The target is an RNA-binding protein from Chitinilyticum, or possibly one domain of it: MQIMITNLPSDASAESVTRLLHEELGLGAAHDITMAPGLGERVAALFSLDASDAAVHALIDKLNGYHWQGRTLGASHASMFKE

The starting binder is a 124-residue nanobody, numbered sequentially along its chain: QVQLQESGGGLVQTGGSLRLSCKASGRISSRTLMAWSRQAPGKQREFVASISWGDGSTYYSGSVKGRFTVSRDNAKETVYLQMNDLKPEDSAVYYCAAFIFYRVGGSPYVDYYWGRGTQVTVSS

Folding the sequences together gives this model.
Amino acid sequence: MQIMITNLPSDASAESVTRLLHEELGLGAAHDITMAPGLGERVAALFSLDASDAAVHALIDKLNGYHWQGRTLGASHASMFKE
Amino acid sequence: QVQLQESGGGLVQTGGSLRLSCKASGRISSRTLMAWSRQAPGKQREFVASISWGDGSTYYSGSVKGRFTVSRDNAKETVYLQMNDLKPEDSAVYYCAAFIFYRVGGSPYVDYYWGRGTQVTVSS
Repeated sequence: MQIMITNLPSDASAESVTRLLHEELGLGAAHDITMAPGLGERVAALFSLDASDAAVHALIDKLNGYHWQGRTLGASHASMFKE
Repeated sequence: QVQLQESGGGLVQTGGSLRLSCKASGRISSRTLMAWSRQAPGKQREFVASISWGDGSTYYSGSVKGRFTVSRDNAKETVYLQMNDLKPEDSAVYYCAAFIFYRVGGSPYVDYYWGRGTQVTVSS
């Protein structure tokens, strides 16, 4: 299942987001972390997690509003990115 | 380019209700996440709620869950935020945002667009 983190600082990297996921949030099973830059001086990250729908929803709820490196993060399912 | 126009803000008493609207124009696709955020004076902007334009999935911050409902009207290209049981701590400028996902040569990108905001004031 793929998840998107939004509103990351513009200097966030796959490495720093991996540390957030693995070390700070304890999600060692998170993988395929990919940065998505773009307009608006923010970046997003995509990652995969094999977990139940309930566990993914709970993670998204935790990420929405999570303070990290001076920003308040957002998150959603990335099902809209299929194909 | 996407342009966002919020409306529906105002003054309301504690326990009251308001409905915010956000009209989007421009490139809106199934790969768009629409979001509401808010900023009170002296505070950082915080996430409120979001809705996927594609499948209609919704997410809420813990502080508003159970009281606020985000919804969309695809035909009108409009997103709504129904705010019930309002509290003084809900007072803020509310911003609509569009996060538009796309790929170039297989690489993912997300563009961020923001509206100008609408003031919500909840009196005790």

The site includes target strand residues Thr6, Ala44 and Leu46, a loop around Pro37 and Leu39, helical His57 and Ile60, and the stretch from Ser76 to Glu83. The structures and binding outcomes that follow are all computed, and none has been measured. Every swap is made in the binder, on the current lead, which is initially the starting design.

What happens when we swap arginine 31 to tyrosine in CDR1?

Result: Predicted affinity is about the same, and the lead stays. Arg31 hydrogen-bonds to the backbone of target Lys82, whereas tyrosine lies against Met80 and Phe81 and bonds to Glu83. The trade appears to be even.

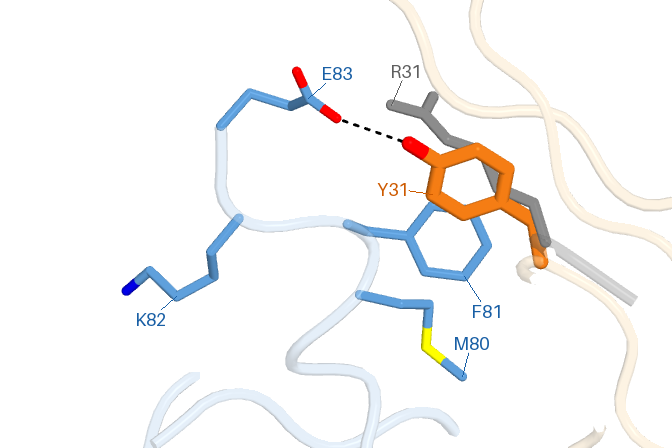
Arginine 31 to tyrosine near target Met80 to Glu83, with the old side chain gray, the new one orange and target residues blue. The close-ups each come from a single predicted structure, whose polar contacts are dashed; some don't hold up in repeat predictions, and the text doesn't count them.

What about tyrosine 59 to phenylalanine in CDR2, together with tyrosine 109 to valine in CDR3?

Result: The design scores far below the lead. Tyr59 had touched target His57 and Ile60 and bonded to the His77 backbone, while Tyr109 rested on Pro37. The new complex cannot be modelled reliably, and neither swap can be blamed alone.

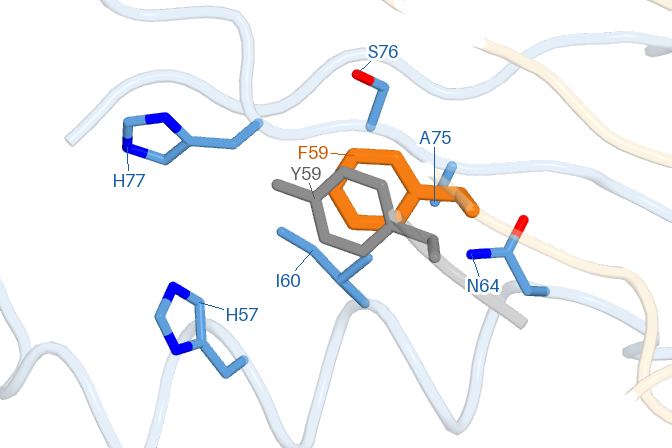
Tyrosine 59 to phenylalanine, with target His57, Ile60 and His77.

How does aspartate 111 to glutamate fare in CDR3?

Result: Predicted affinity is lower. Both side chains touch target Leu39, but only aspartate hydrogen-bonds to its backbone. The charge is unchanged, so the extra methylene probably misplaces the carboxylate.

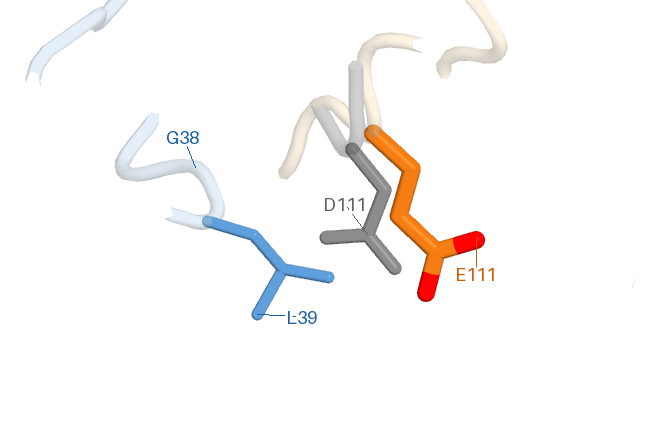
Aspartate 111 to glutamate, beside target Gly38 and Leu39.

Next door, what does tyrosine 112 to proline do?

Result: It brings a large predicted loss, with no dependable binding geometry. Tyr112 sits against target Thr6, Asn7, Arg42 and Val43, bonds to the backbones of Asn7 and Val43, and pairs its own backbone with Leu39. Proline lacks the aromatic ring, hydroxyl and backbone NH that likely support this network.

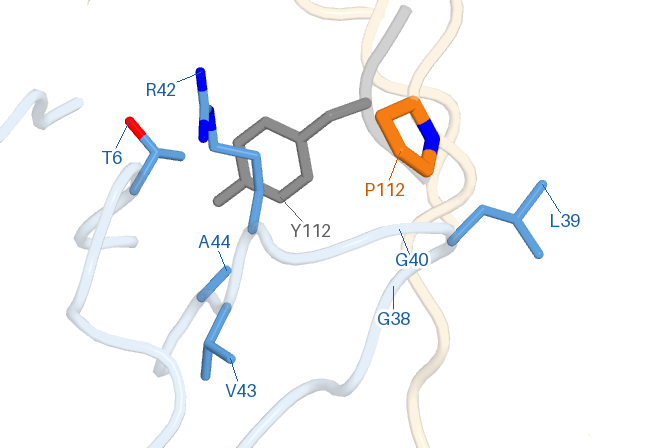
Tyrosine 112 to proline, among target Thr6, Leu39, Arg42 and Val43.

Suppose we swap tyrosine 59 to valine?

Result: The design scores level with the lead and is not adopted. Valine touches only target His77, but the binder shifts, bringing its Phe47 against target Ile60 and its Tyr60 backbone into a bond with target His57. These contacts may compensate for the missing ring.

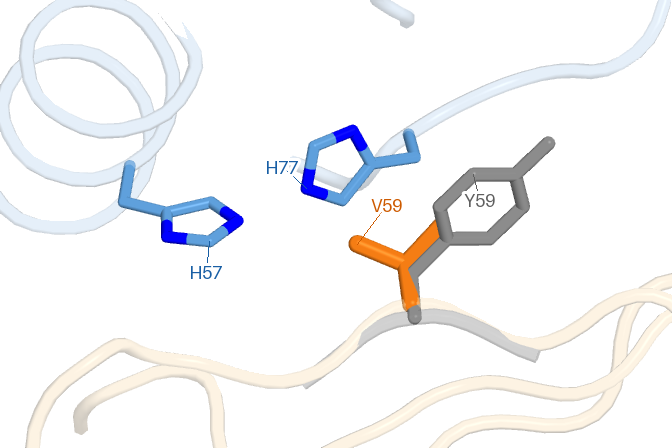
Tyrosine 59 to valine near target His57 and His77, with the old binder overlaid on the new pose.

What comes of pairing aspartate 111 to tyrosine with tyrosine 112 to phenylalanine?

Result: The calculation strongly disfavors the pair and cannot place the binder with confidence. The swaps remove a carboxylate and a hydroxyl from side chains that bonded to the target backbone at Leu39, Asn7 and Val43. Either loss could matter.

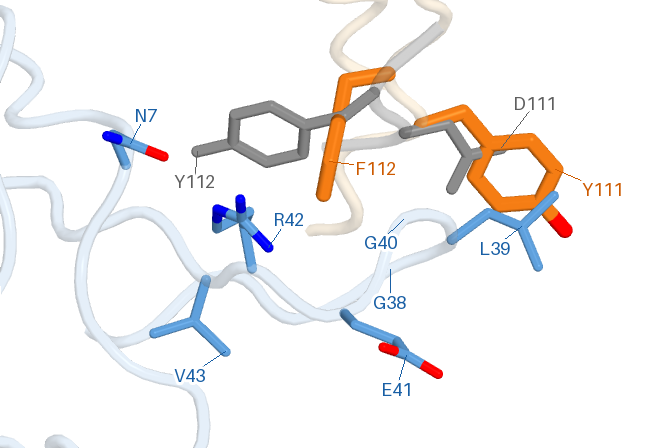
Aspartate 111 to tyrosine and tyrosine 112 to phenylalanine, overlaid on the earlier pose near target Asn7, Leu39 and Val43.

And tyrosine 109 to proline?

Result: Predicted affinity is far lower, and the pose is uncertain. Tyr109 had covered target Pro37, whose backbone pairs with binder Val110. Proline may both reduce that cover and distort the neighboring backbone.

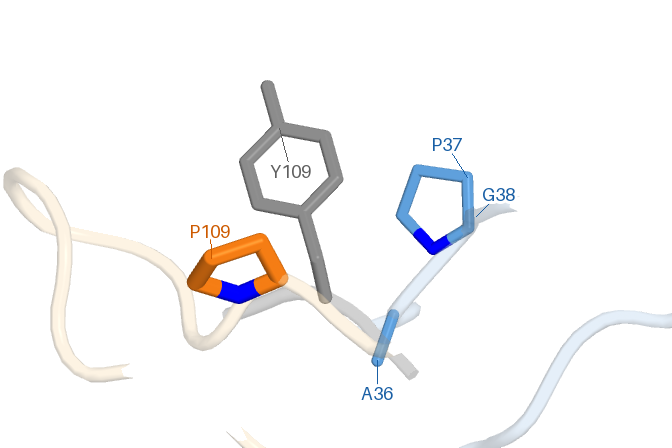
Tyrosine 109 to proline, overlaid on the earlier pose beside target Ala36, Pro37 and Gly38.

What does serine 52 to asparagine do in CDR2?

Result: It gives a predicted gain and becomes the current lead. Serine only grazes target Met80. Asparagine hydrogen-bonds to Ser76 and the His77 backbone and contacts Met80 and Phe81, while binder Asp55 also meets Met80. The longer amide side chain seems to span a gap that serine cannot.

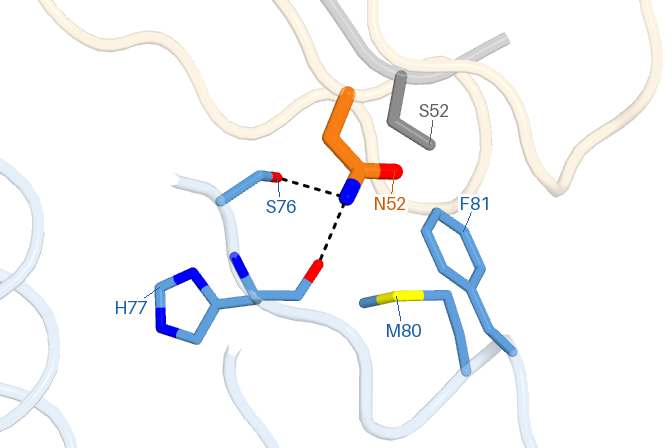
Serine 52 to asparagine, with target Ser76, His77, Met80 and Phe81.

With Asn52 in place, what about arginine 31 to phenylalanine plus arginine 103 to asparagine in CDR3?

Result: The design scores far below the lead. Both arginines had contacted target Glu83, Arg31 through a salt bridge. Removing positive charge beside that acid may be costly, but there is no trustworthy pose to check this against.

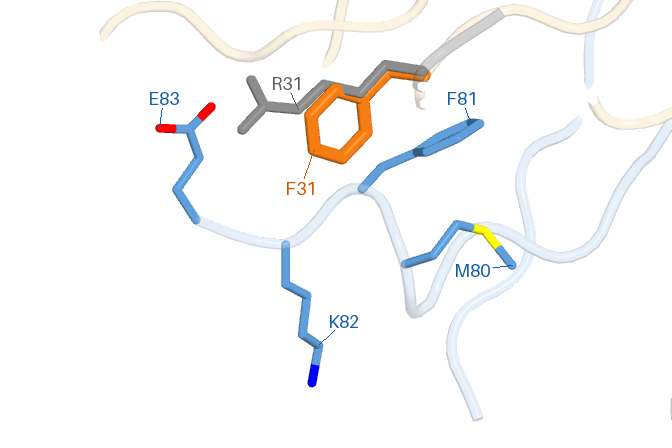
Arginine 31 to phenylalanine, overlaid on the earlier pose near target Phe81 and Glu83.

How does CDR3 respond to proline 108 to lysine?

Result: The swap is predicted to destabilize the complex greatly, and no reliable arrangement emerges. Proline nestles against target Thr34, Ala36 and Leu46. A long, charged, flexible residue probably suits this largely nonpolar patch poorly.

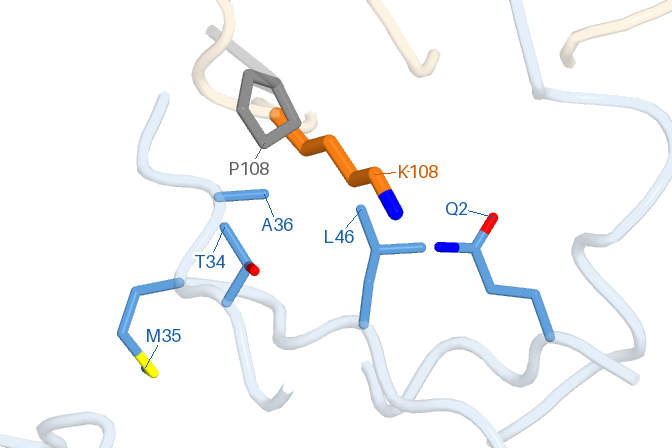
Proline 108 to lysine, overlaid on the earlier pose by target Thr34, Ala36 and Leu46.

What if serine 30 to leucine in CDR1 accompanies phenylalanine 101 to tyrosine in CDR3?

Result: Predicted affinity is higher, and both swaps join the current lead. Position 30 still only brushes target Phe81, and the ring at 101 still meets Leu46 and Phe81. Binder Arg31 exchanges its Glu83 salt bridge for a bond to the Phe81 backbone, and Tyr112 regains its backbone bond with target Leu39. The swapped residues' own contacts do not explain the gain, and neither earns the credit alone.

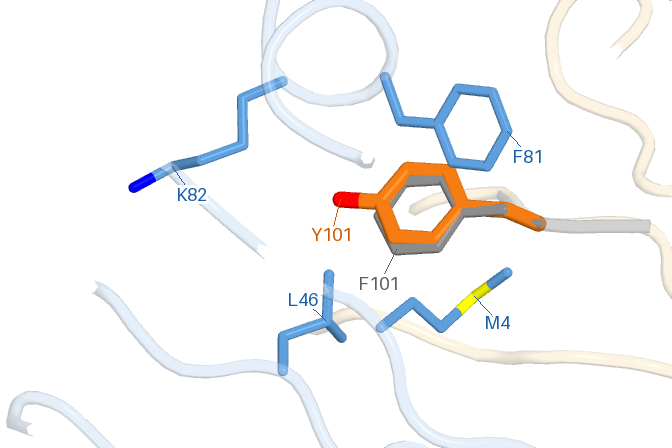
Phenylalanine 101 to tyrosine, with target Met4, Leu46 and Phe81.

Where do threonine 32 to phenylalanine in CDR1 and tyrosine 59 to threonine take us?

Result: They produce a large predicted loss. Position 32 hardly reaches target Phe81 either way. Tyr59 had contacted target His57, Ile60 and Ser76 and bonded to His77, whereas threonine merely skims Asp61 and Asn64. That suggests position 59 as the cause, without isolating it.

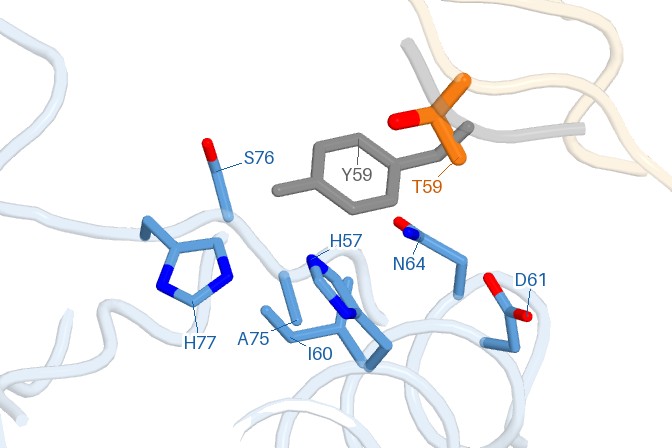
Tyrosine 59 to threonine, among target His57, Ile60, Asp61, Asn64 and His77.

What about glycine 54 to glutamate in CDR2, along with tyrosine 101 to phenylalanine?

Result: The calculation strongly disfavors this design. Glu54 adds a contact with target Met80 where glycine had no consistent partner, but Phe101 keeps only Phe81, and binder Asn52 loses its bond to target Ser76. Phenylalanine served in earlier leads, so glutamate is a plausible but unproven cause.

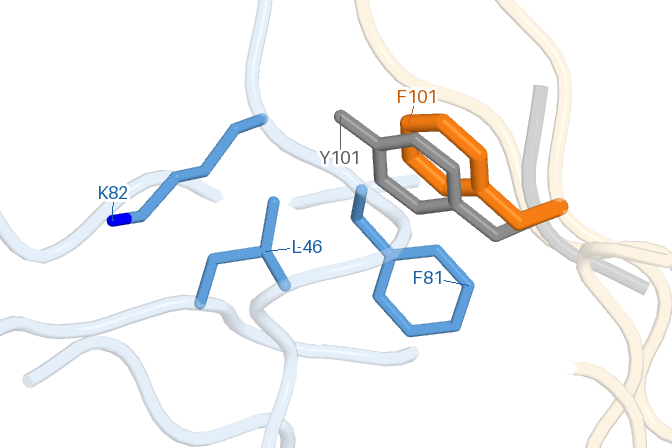
Tyrosine 101 to phenylalanine, beside target Leu46, Phe81 and Lys82.

How does tyrosine 59 to leucine fare?

Result: It scores far below the lead. Leucine retains target Ile60 and Ser76 but loses His57 and His77, and binder Asn52 loses its bonds to Ser76 and His77. Valine was tolerated earlier, in a shifted pose with Ser52, so the need for tyrosine may depend on the surrounding network.

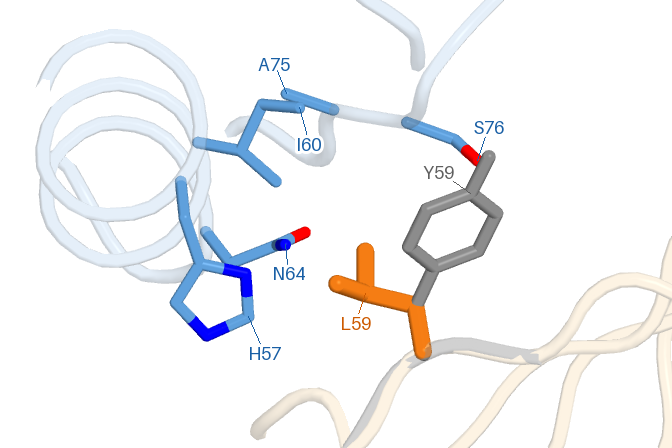
Tyrosine 59 to leucine near target His57, Ile60 and Ser76, with the old binder overlaid on the new pose.

What follows from tyrosine 101 to lysine?

Result: Predicted affinity is much lower. Lysine keeps target Phe81 and forms a salt bridge with Glu83, but gives up Leu46. The binder shifts, putting its Glu46 near the similarly charged target Asp61. The new ion pair apparently cannot repay these costs.

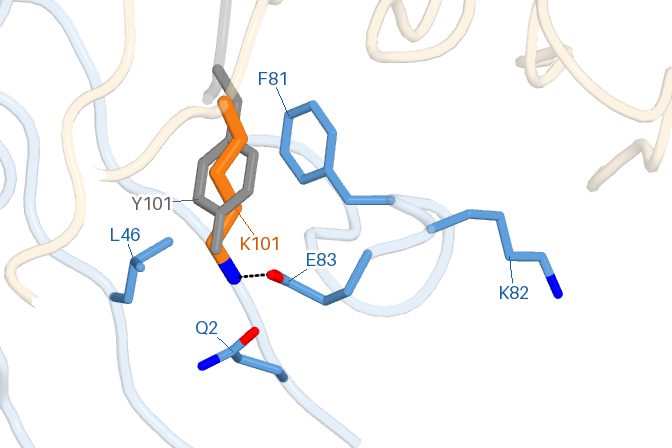
Tyrosine 101 to lysine, with target Leu46, Phe81 and Glu83.

Suppose the swap is aspartate 111 to methionine?

Result: The predicted loss is large. Like glutamate, methionine touches target Leu39 without bonding to its backbone, and binder Arg45 now approaches target Arg42, another positive charge. Both single swaps point to the value of aspartate's short hydrogen-bonding side chain.

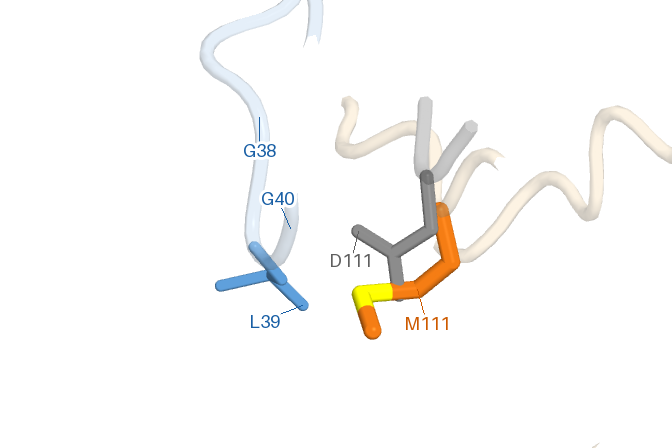
Aspartate 111 to methionine, beside target Gly38, Leu39 and Gly40.

What happens with arginine 31 to isoleucine and aspartate 111 to tryptophan?

Result: The pair is predicted to destabilize the complex severely. Isoleucine makes no lasting contact where arginine bonded to the backbones of target Phe81 and Glu83. The binder adopts a different pose, with Trp111 against target Ser79 and Phe81 instead of Leu39. The two effects cannot be separated.

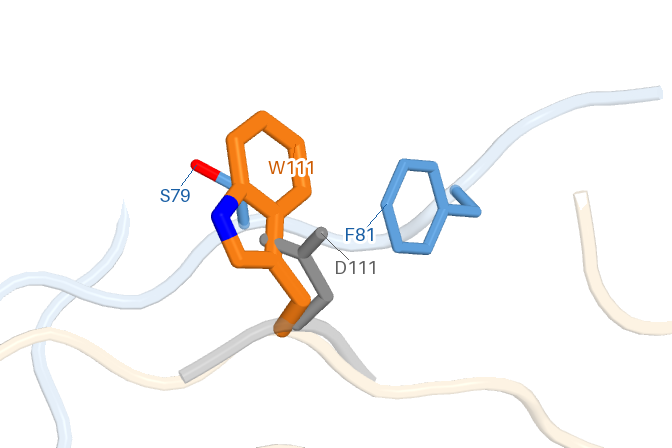
Aspartate 111 to tryptophan near target Ser79 and Phe81, with the old binder overlaid on the new pose.

The best design overall carries serine 30 to leucine, serine 52 to asparagine and phenylalanine 101 to tyrosine. It scores far above the start, with a confidently predicted interface: QVQLQESGGGLVQTGGSLRLSCKASGRISLRTLMAWSRQAPGKQREFVASINWGDGSTYYSGSVKGRFTVSRDNAKETVYLQMNDLKPEDSAVYYCAAFIYYRVGGSPYVDYYWGRGTQVTVSS

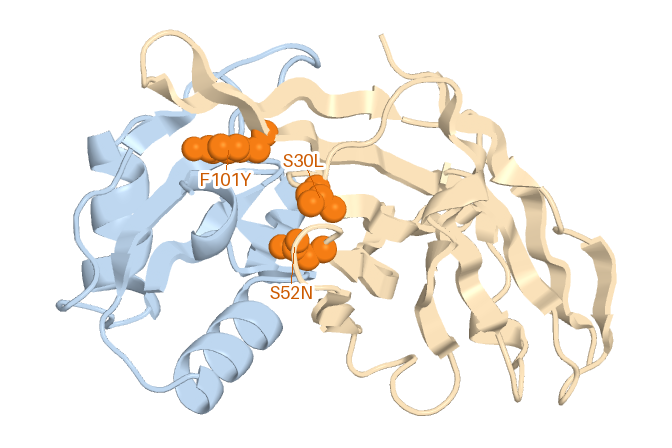
The final complex, with the target pale blue, the binder pale orange and side chains that differ from the start as orange spheres.

So what does this target want? Along its Pro37 to Val43 loop, the predictions favor a CDR3 that bonds to exposed backbone, using the main chain of Val110, a short aspartate at 111 and tyrosine at 112. They favor keeping Tyr109 on target Pro37, Pro108 by Ala36 and Leu46, and an aromatic ring at 101 against Leu46 and Phe81, best seen as tyrosine together with Leu30.

At target Ser76 and His77, they favor asparagine at 52 alongside tyrosine at 59. Binder position 31 accepts arginine or, in the starting design, tyrosine, both able to hydrogen-bond to the target's end. The calculations argue against proline at 109 or 112, lysine at 101 or 108, longer replacements for Asp111, and smaller replacements for Tyr59 in the improved binder.